# Nanobody mutations at the surface of HypA

The target is hydrogenase maturation factor HypA from Cyanobacteriota.

Target sequence: MHETDMTKALIMTVRDWYDSQPEKLKIEKIHLMVGEFTCVEPVSLQFAFEVQTANTFLAGVELAIKNIPLIAYCHCCQKDYQPQIGQQYSCPTCRSPMEDIRSGRELKIDHIEYSLVS

Starting nanobody, numbered sequentially along the chain: QVQLVESGGGSVQAGGSLRLSCAASGSTAFVNIYGWFRQAPGKEREGVAALSRIGGTTYYANSVKGRFTVSLDNAKNTVYLQMNSLKPEDTALYYCAASQLLGGVEDFEDDMDYWGQGTQVTVSA

Predicted structure:
């Protein structure tokens, strides 16, 4: 998935949320959670967002990105571990394959900061 | 905080039809993917169908393609699974699931954020 396609989904999701609100809003900041396992580069995502929103209701809105680490759980060892992204995904103790990802796949809106427009 | 409540399960004979419903409540504006899963006794849970809320894209498991249809009523925040030409092999506990993932339906099986309690579907020979 490319940052451009992710930005399109983000904008459409925010549009739907905005249209569902009972009152007119001015969106100030969008807080996004991005998991390490998505391999999304925050700078690239912020640039794509700025470009795609320049002439929209989101013009000038800040995109704040929280990076979430990749954490897996080994059922054999009953312990969390942090896989080496791009190299080693198996449990370092027992070599069981990575099957239970506890964090690192996030690509979702955490919350939206806004003010009411009268 | 999305809550999912399934209904519409029951018993039918082979060749019959059932329509499952899943009412979603809470912060549904951020939900991008709805999915249906099923789990037969002694088997792993499997993805059956999924729908992207914004793009309308659908996915179907090969075992149900052409027989099952997933749809969404956005006004009611309700997802449906129309199951036609039912077979005894379709007997399972059917779950509704939802995801806030900003991705496509192709990833739905691994990334569901919310789950319903399930509704039983039983198809007799």
């Amino acid at each position: 998935m490319h940052e451009t396609d992710m930005t399109k989904a983000l904008i459409m999701t925010v549009r739907d949320w905005y249209d569902s609100q009972p009152e007119k809003l001015k969106i100030e900041k969008i807080h996004l959670m991005v998991g390490e396992f998505t391999c999304v580069e925050p700078v690239s995502l912020q640039f794509a967002f700025e470009v795609q929103t320049a002439n929209t209701f989101l013009a000038g809105v800040e995109l704040a990105i929280k990076n979430i680490p990749l954490i897996a759980y080994c059922h054999c060892c009953q312990k969390d571990y942090q896989p080496q992204i791009g190299q080693q995904y198996s449990c370092p103790t027992c070599r069981s394959p990575m099957e239970d990802i506890r964090s690192g796949r996030e690509l979702k809106i955490d919350h939206i900061e806004y003010s009411l427009v009268s | 905080q999305v809550q999912l409540v399934e209904s519409g399960g029951g018993s039918v004979q082979a060749g019959g039809s059932l329509r499952l419903s899943c009412a979603a409540s809470g912060s549904t504006a951020f939900v991008n993917i709805y999915g249906w899963f099923r789990q037969a006794p002694g088997k792993e849970r499997e993805g059956v169908a999924a729908l992207s809320r914004i793009g309308g894209t659908t996915y179907y498991a090969n075992s149900v393609k052409g027989r099952f249809t997933v749809s969404l009523d956005n006004a009611k925040n309700t997802v449906y699974l129309q199951m036609n030409s039912l077979k005894p092999e379709d007997t399972a506990l059917y779950y509704c699931a939802a995801s806030q993932l900003l991705g496509g339906v192709e990833d739905f099986e691994d990334d569901m954020d919310y789950w319903g309690q399930g509704t039983q579907v039983t198809v007799s020979a």

All structures and binding effects described here are predicted by computation, and none is measured by experiment.

## CDR1 and its neighbouring loops

The first mutant carries F30W and D110E in the nanobody, and its predicted interaction loses strength against the starting design, which is the current lead. In the lead, F30 of CDR1 rests against target W17, I109 and I112, a hydrophobic patch where a helix meets a strand. Nanobody D110, in CDR3, lies against target R105. Both replacements keep the general chemistry but add size. The mutant cannot be placed reliably on the target, so its contacts cannot show which mutation is responsible.

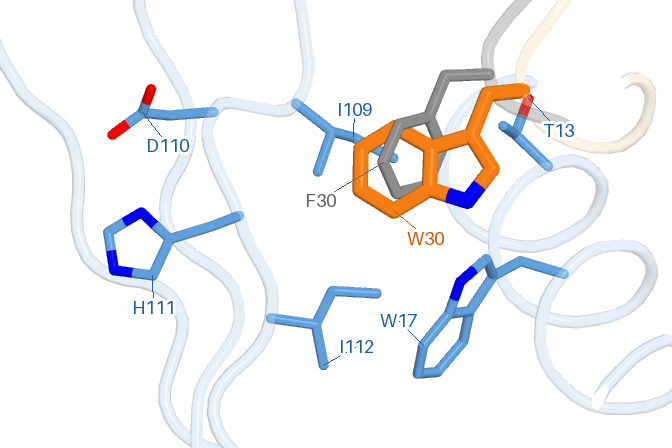
F30W is shown near target W17, I109 and I112, with the old side chain gray, the new one orange and target residues blue. Throughout, dashed lines are the polar contacts of just the one model drawn; the description keeps to bonds found in a majority of the models.

Against the target, the R53E and L101P form is predicted to perform far worse than the current lead. R53 of CDR2 normally forms a salt bridge with target D16, and L101 of CDR3 touches target L107. No dependable pose emerges, but either mutation could plausibly do harm. Glutamate would bring a negative charge up to an aspartate, while proline removes a backbone NH and restricts the shape of the loop.

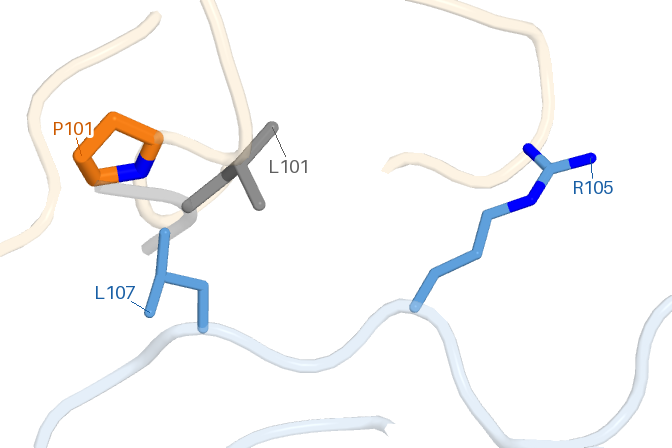
L101P is shown near target R105 and L107, with the mutant laid onto the earlier design's pose.

With F30L in place, the target is predicted to be engaged worse than by the current lead. Leucine still reaches target W17 and I109 but no longer meets I112. Elsewhere, nanobody Q100 gains a hydrogen bond to the backbone of target I109, and nanobody N32 loses one to target T13. Since this is a single mutation, it suggests that hydrophobicity alone is insufficient here and that the reach of a flat ring matters.

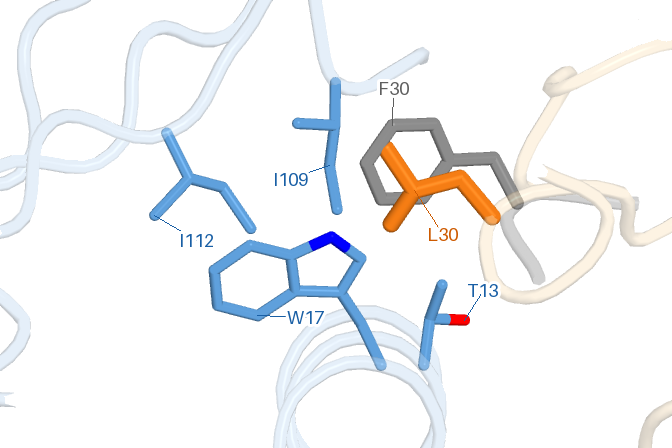
F30L is shown among target T13, W17, I109 and I112.

When the F30Y and D111G mutant is set against the current lead, its computed binding is far inferior. Tyrosine adds a hydroxyl to the ring that sits in the hydrophobic patch, where a polar group may be costly to bury. Nanobody D111 only grazes target R105, although glycine there could make CDR3 more flexible. The binding mode is too uncertain to test either idea.

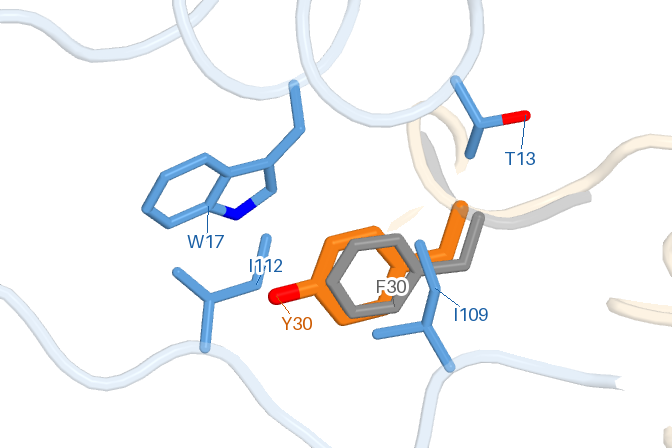
F30Y is shown with target T13, W17, I109 and I112.

The F30Y and L101I mutant's predicted grip on the target is looser than the current lead's. Isoleucine keeps the hydrophobic character of the residue facing target L107 but moves its branch next to the backbone. Again the pose is unresolved. Tyrosine has now appeared in two weaker mutants, which casts suspicion on it without isolating its effect.

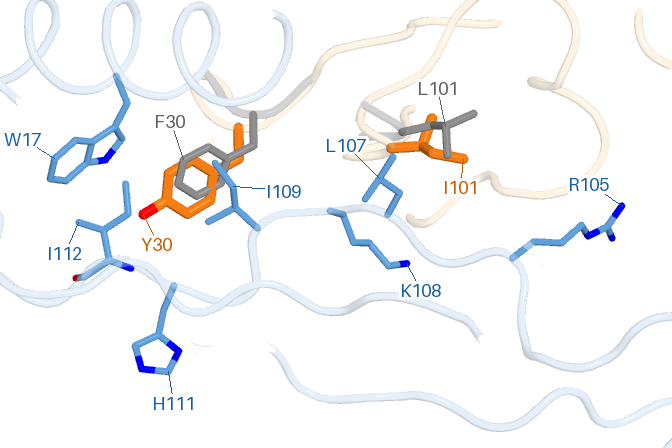
F30Y and L101I are shown with target W17, L107, K108, I109 and I112.

## CDR3 along the target strand, with nearby CDR1 positions

The interaction made by the D110E mutant is predicted to keep about the strength of the current lead. The longer side chain turns a simple contact with target R105 into a salt bridge, while nanobody I54 loses touch with target T13. A new charge pair need not bring a net gain, perhaps because both partners give up favorable contact with water. D110E is not kept, but its neutrality points to F30W as the likelier source of trouble in the first mutant.

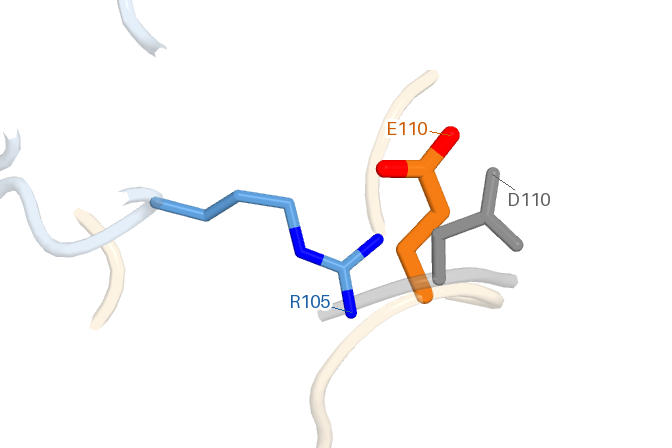
D110E is shown beside target R105.

The A29L and L102F form is predicted to perform far worse against the target than the current lead. In the lead, the small A29 of CDR1 touches target W17. Nanobody L102 nestles among target A9, L10, L107 and K108, and its backbone hydrogen-bonds to the backbone of L107. Both mutations add bulk, and a rigid ring might crowd the space around L102. With no trustworthy pose and no single mutants, that remains an inference.

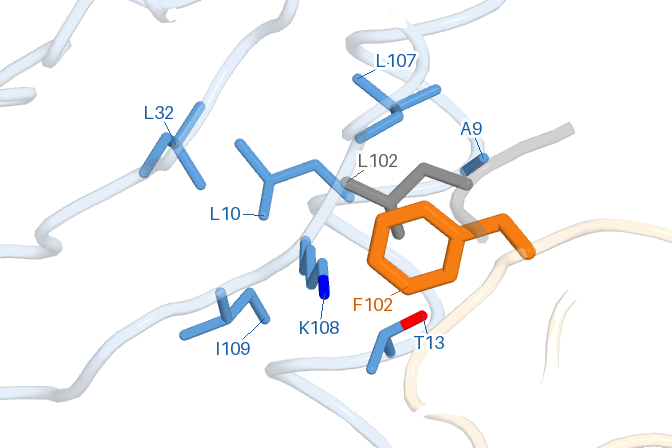
L102F is shown among target A9, L10, T13, L107, K108 and I109.

With F30V in place, predicted engagement of the target is far worse than by the current lead. The mutant has no well-defined placement, but this mutation alone accounts for the loss. Valine is shorter than leucine and probably covers even less of the patch formed by target W17, I109 and I112. Predicted binding thus falls from phenylalanine to leucine to valine, in step with size.

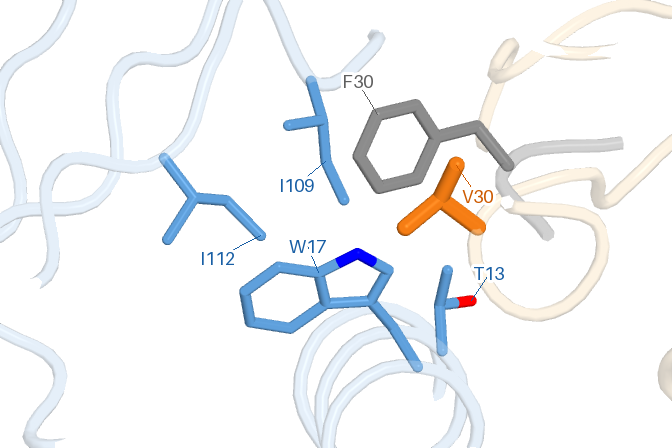
F30V is shown facing target T13, W17, I109 and I112.

The G103L and D113E mutant, both changes lying in CDR3, shows computed binding superior to that of the current lead. G103 only brushed target M1, and its leucine replacement finds no consistent partner. E113 preserves the salt bridge that D113 made with target K108. The contacts shift elsewhere: nanobody L101 adds target E106 and K108, and nanobody I54 adds target D16, while nanobody A29 and D110 let go of target W17 and R105, respectively. A slight reseating of the loops may explain the gain, though neither mutation can be credited separately. Both pass into the new lead.

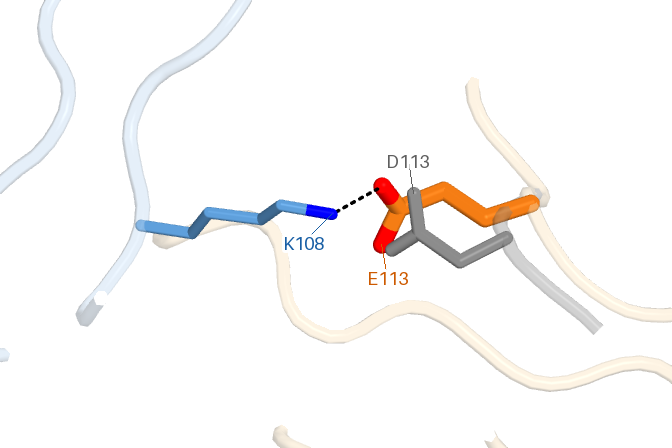
D113E is shown beside target K108.

The L101N mutant's modelled grip is tighter than the current lead's. Leucine lay against target E106, L107 and K108, whereas asparagine forms hydrogen bonds to the backbone of target R105 and L107. Exposed backbone at the edge of a strand offers polar partners that leucine's side chain cannot use, and neither could the isoleucine or proline tried earlier.

The rest of the interface adjusts as well. Nanobody L103 now meets target L107, A29 returns to target W17, and I54 moves from target T13 and D16 toward A9. The hydrogen bond from nanobody N32 to target T13 is lost. L101N is carried forward.

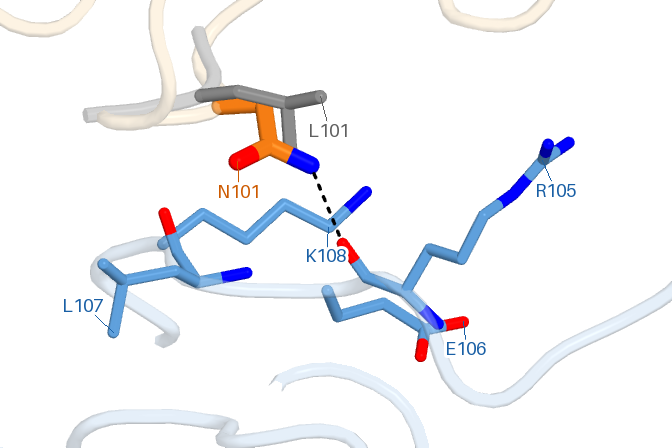
L101N is shown alongside target R105, E106, L107 and K108.

## CDR2 on the target helix, with CDR1 and CDR3

The F30W and I54L mutant is predicted to interact about as strongly as the current lead. W30 retains the partners of phenylalanine and adds target T13. In CDR2, I54 touched target A9 and M12, while L54 lies across M12, T13 and D16. Set against these additions, nanobody A29 loses target W17, L103 loses target L107, and N101 loses its hydrogen bond to target R105. Tryptophan can therefore fit in this setting, although one mutation may be masking the effect of the other. The lead is unchanged.

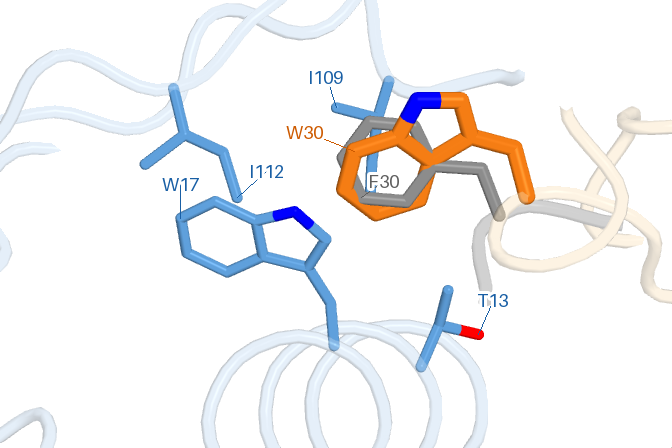
F30W is shown among target T13, W17, I109 and I112.

Against the target, the I54S and E113R form is expected to perform worse than the current lead. Serine still contacts target A9 and M12, though with less nonpolar surface. R113 has no lasting partner, and the salt bridge to target K108 is gone, even as nanobody L102 picks up contact with that lysine. Replacing an acid with a base beside a positive charge is a plausible cause, but serine may also contribute.

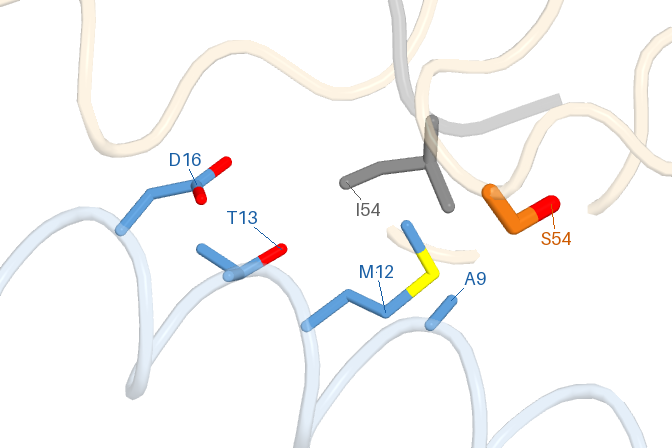
I54S is shown near target A9, M12, T13 and D16.

With F30Y and E113W in place, the target is predicted to be engaged far worse than by the current lead. The model settles on no reliable pose. Tryptophan cannot replace the charge that pairs with target K108, and tyrosine again brings a hydroxyl to the hydrophobic patch. Every mutant containing F30Y has fared poorly, though always in the company of another mutation.

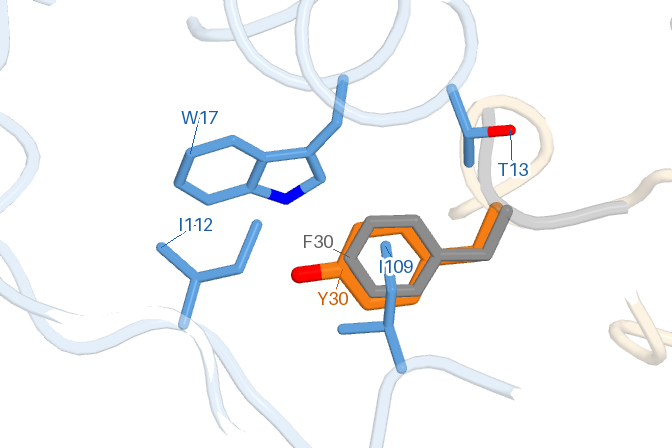
F30Y is shown beside target T13, W17, I109 and I112.

Set against the current lead, the I54M and L103Y mutant has superior predicted binding. M54 keeps target M12 and exchanges A9 for D16. Where L103 met only target L107, Y103 also lies against target M1 and hydrogen-bonds to the backbone of target R105. Tyrosine seems suited to this site because it offers both a broad ring and a polar tip.

Nanobody N101 gives up its own bond to target R105 but fits more closely against target L107. Contact between nanobody A29 and target W17 fades, as does a salt bridge from nanobody D110 to target R105. The two mutations are adopted together.

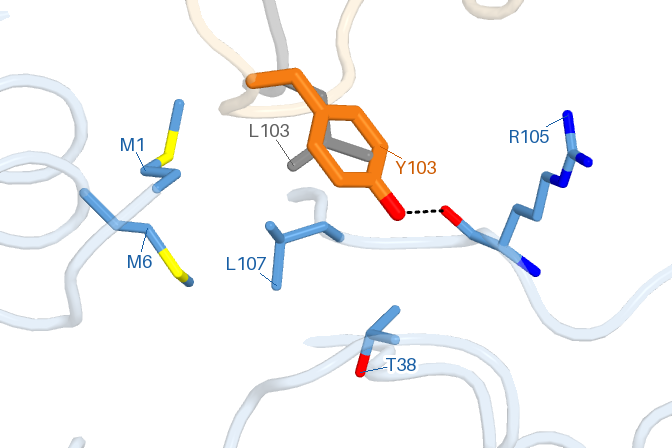
L103Y is shown with target M1, M6, T38, R105 and L107.

The A29T and Y103L mutant's predicted grip is far looser than the current lead's. T29 makes firmer contact with target D16 and W17 than alanine did. L103, however, only skims target M1, R105 and L107, and its side chain cannot make the hydrogen bond that tyrosine supplied. Nanobody N101 also loses its close fit against target L107. The contacts point to removal of the tyrosine as the main cost.

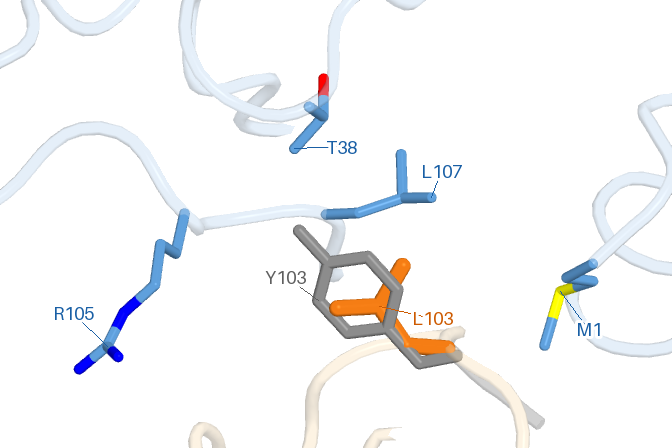
Y103L is shown near target M1, T38, R105 and L107.

The interaction made by the A29T and M54L mutant is predicted to gain strength over the current lead. T29, like alanine, only brushes target T13, D16 and W17, now with S20 as well. L54 touches the same target M12 and D16 as methionine did. These contacts do not explain the gain. Both mutations are kept, and the tolerance of T29 here supports the inference that Y103L harmed the previous mutant.

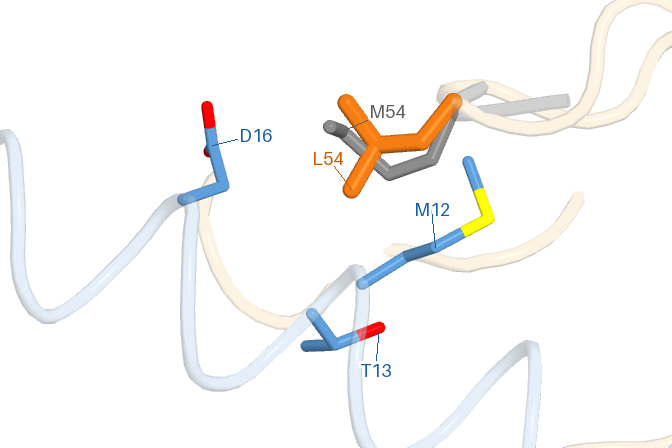
M54L is shown against target M12, T13 and D16.

## What the HypA surface asks of a binder

This last mutant is the best design overall. It differs from the start by A29T, I54L, L101N, G103Y and D113E, has a confidently modelled interface, and is predicted to bind far better.

Final sequence: QVQLVESGGGSVQAGGSLRLSCAASGSTTFVNIYGWFRQAPGKEREGVAALSRLGGTTYYANSVKGRFTVSLDNAKNTVYLQMNSLKPEDTALYYCAASQNLYGVEDFEDDMEYWGQGTQVTVSA

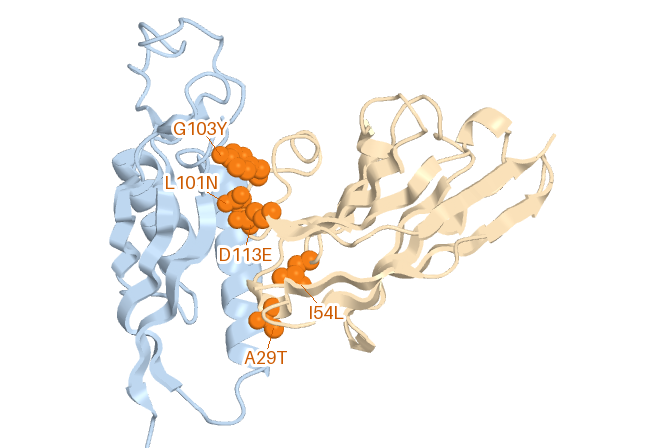
The final complex is shown with the target pale blue, the nanobody pale orange and the side chains that differ from the start as orange spheres.

The predictions favor a nanobody that covers hydrophobic patches while satisfying the exposed backbone around target L107. In CDR3, L102 sits against target A9, L10 and L107 and pairs backbone to backbone with L107. On either side of it, the preferred residues are asparagine at 101, which hydrogen-bonds to the L107 backbone, and tyrosine at 103, which covers target M1 and L107 and bonds to the R105 backbone. Target K108 is met by a hydrogen bond from Q100 and by an acidic side chain at 113.

On the helical side, the predictions favor phenylalanine at 30 against target W17, I109 and I112, arginine at 53 opposite target D16, and a nonpolar residue such as leucine at 54 over target M12.

The clearest thing to avoid is a smaller aliphatic residue at 30. Mutants with two changes also caution against tyrosine at 30, proline at 101, extra bulk at 102, removal of Y103, and loss of the complementary charges at 53 and 113. An added salt bridge to target R105 brings no predicted advantage on its own.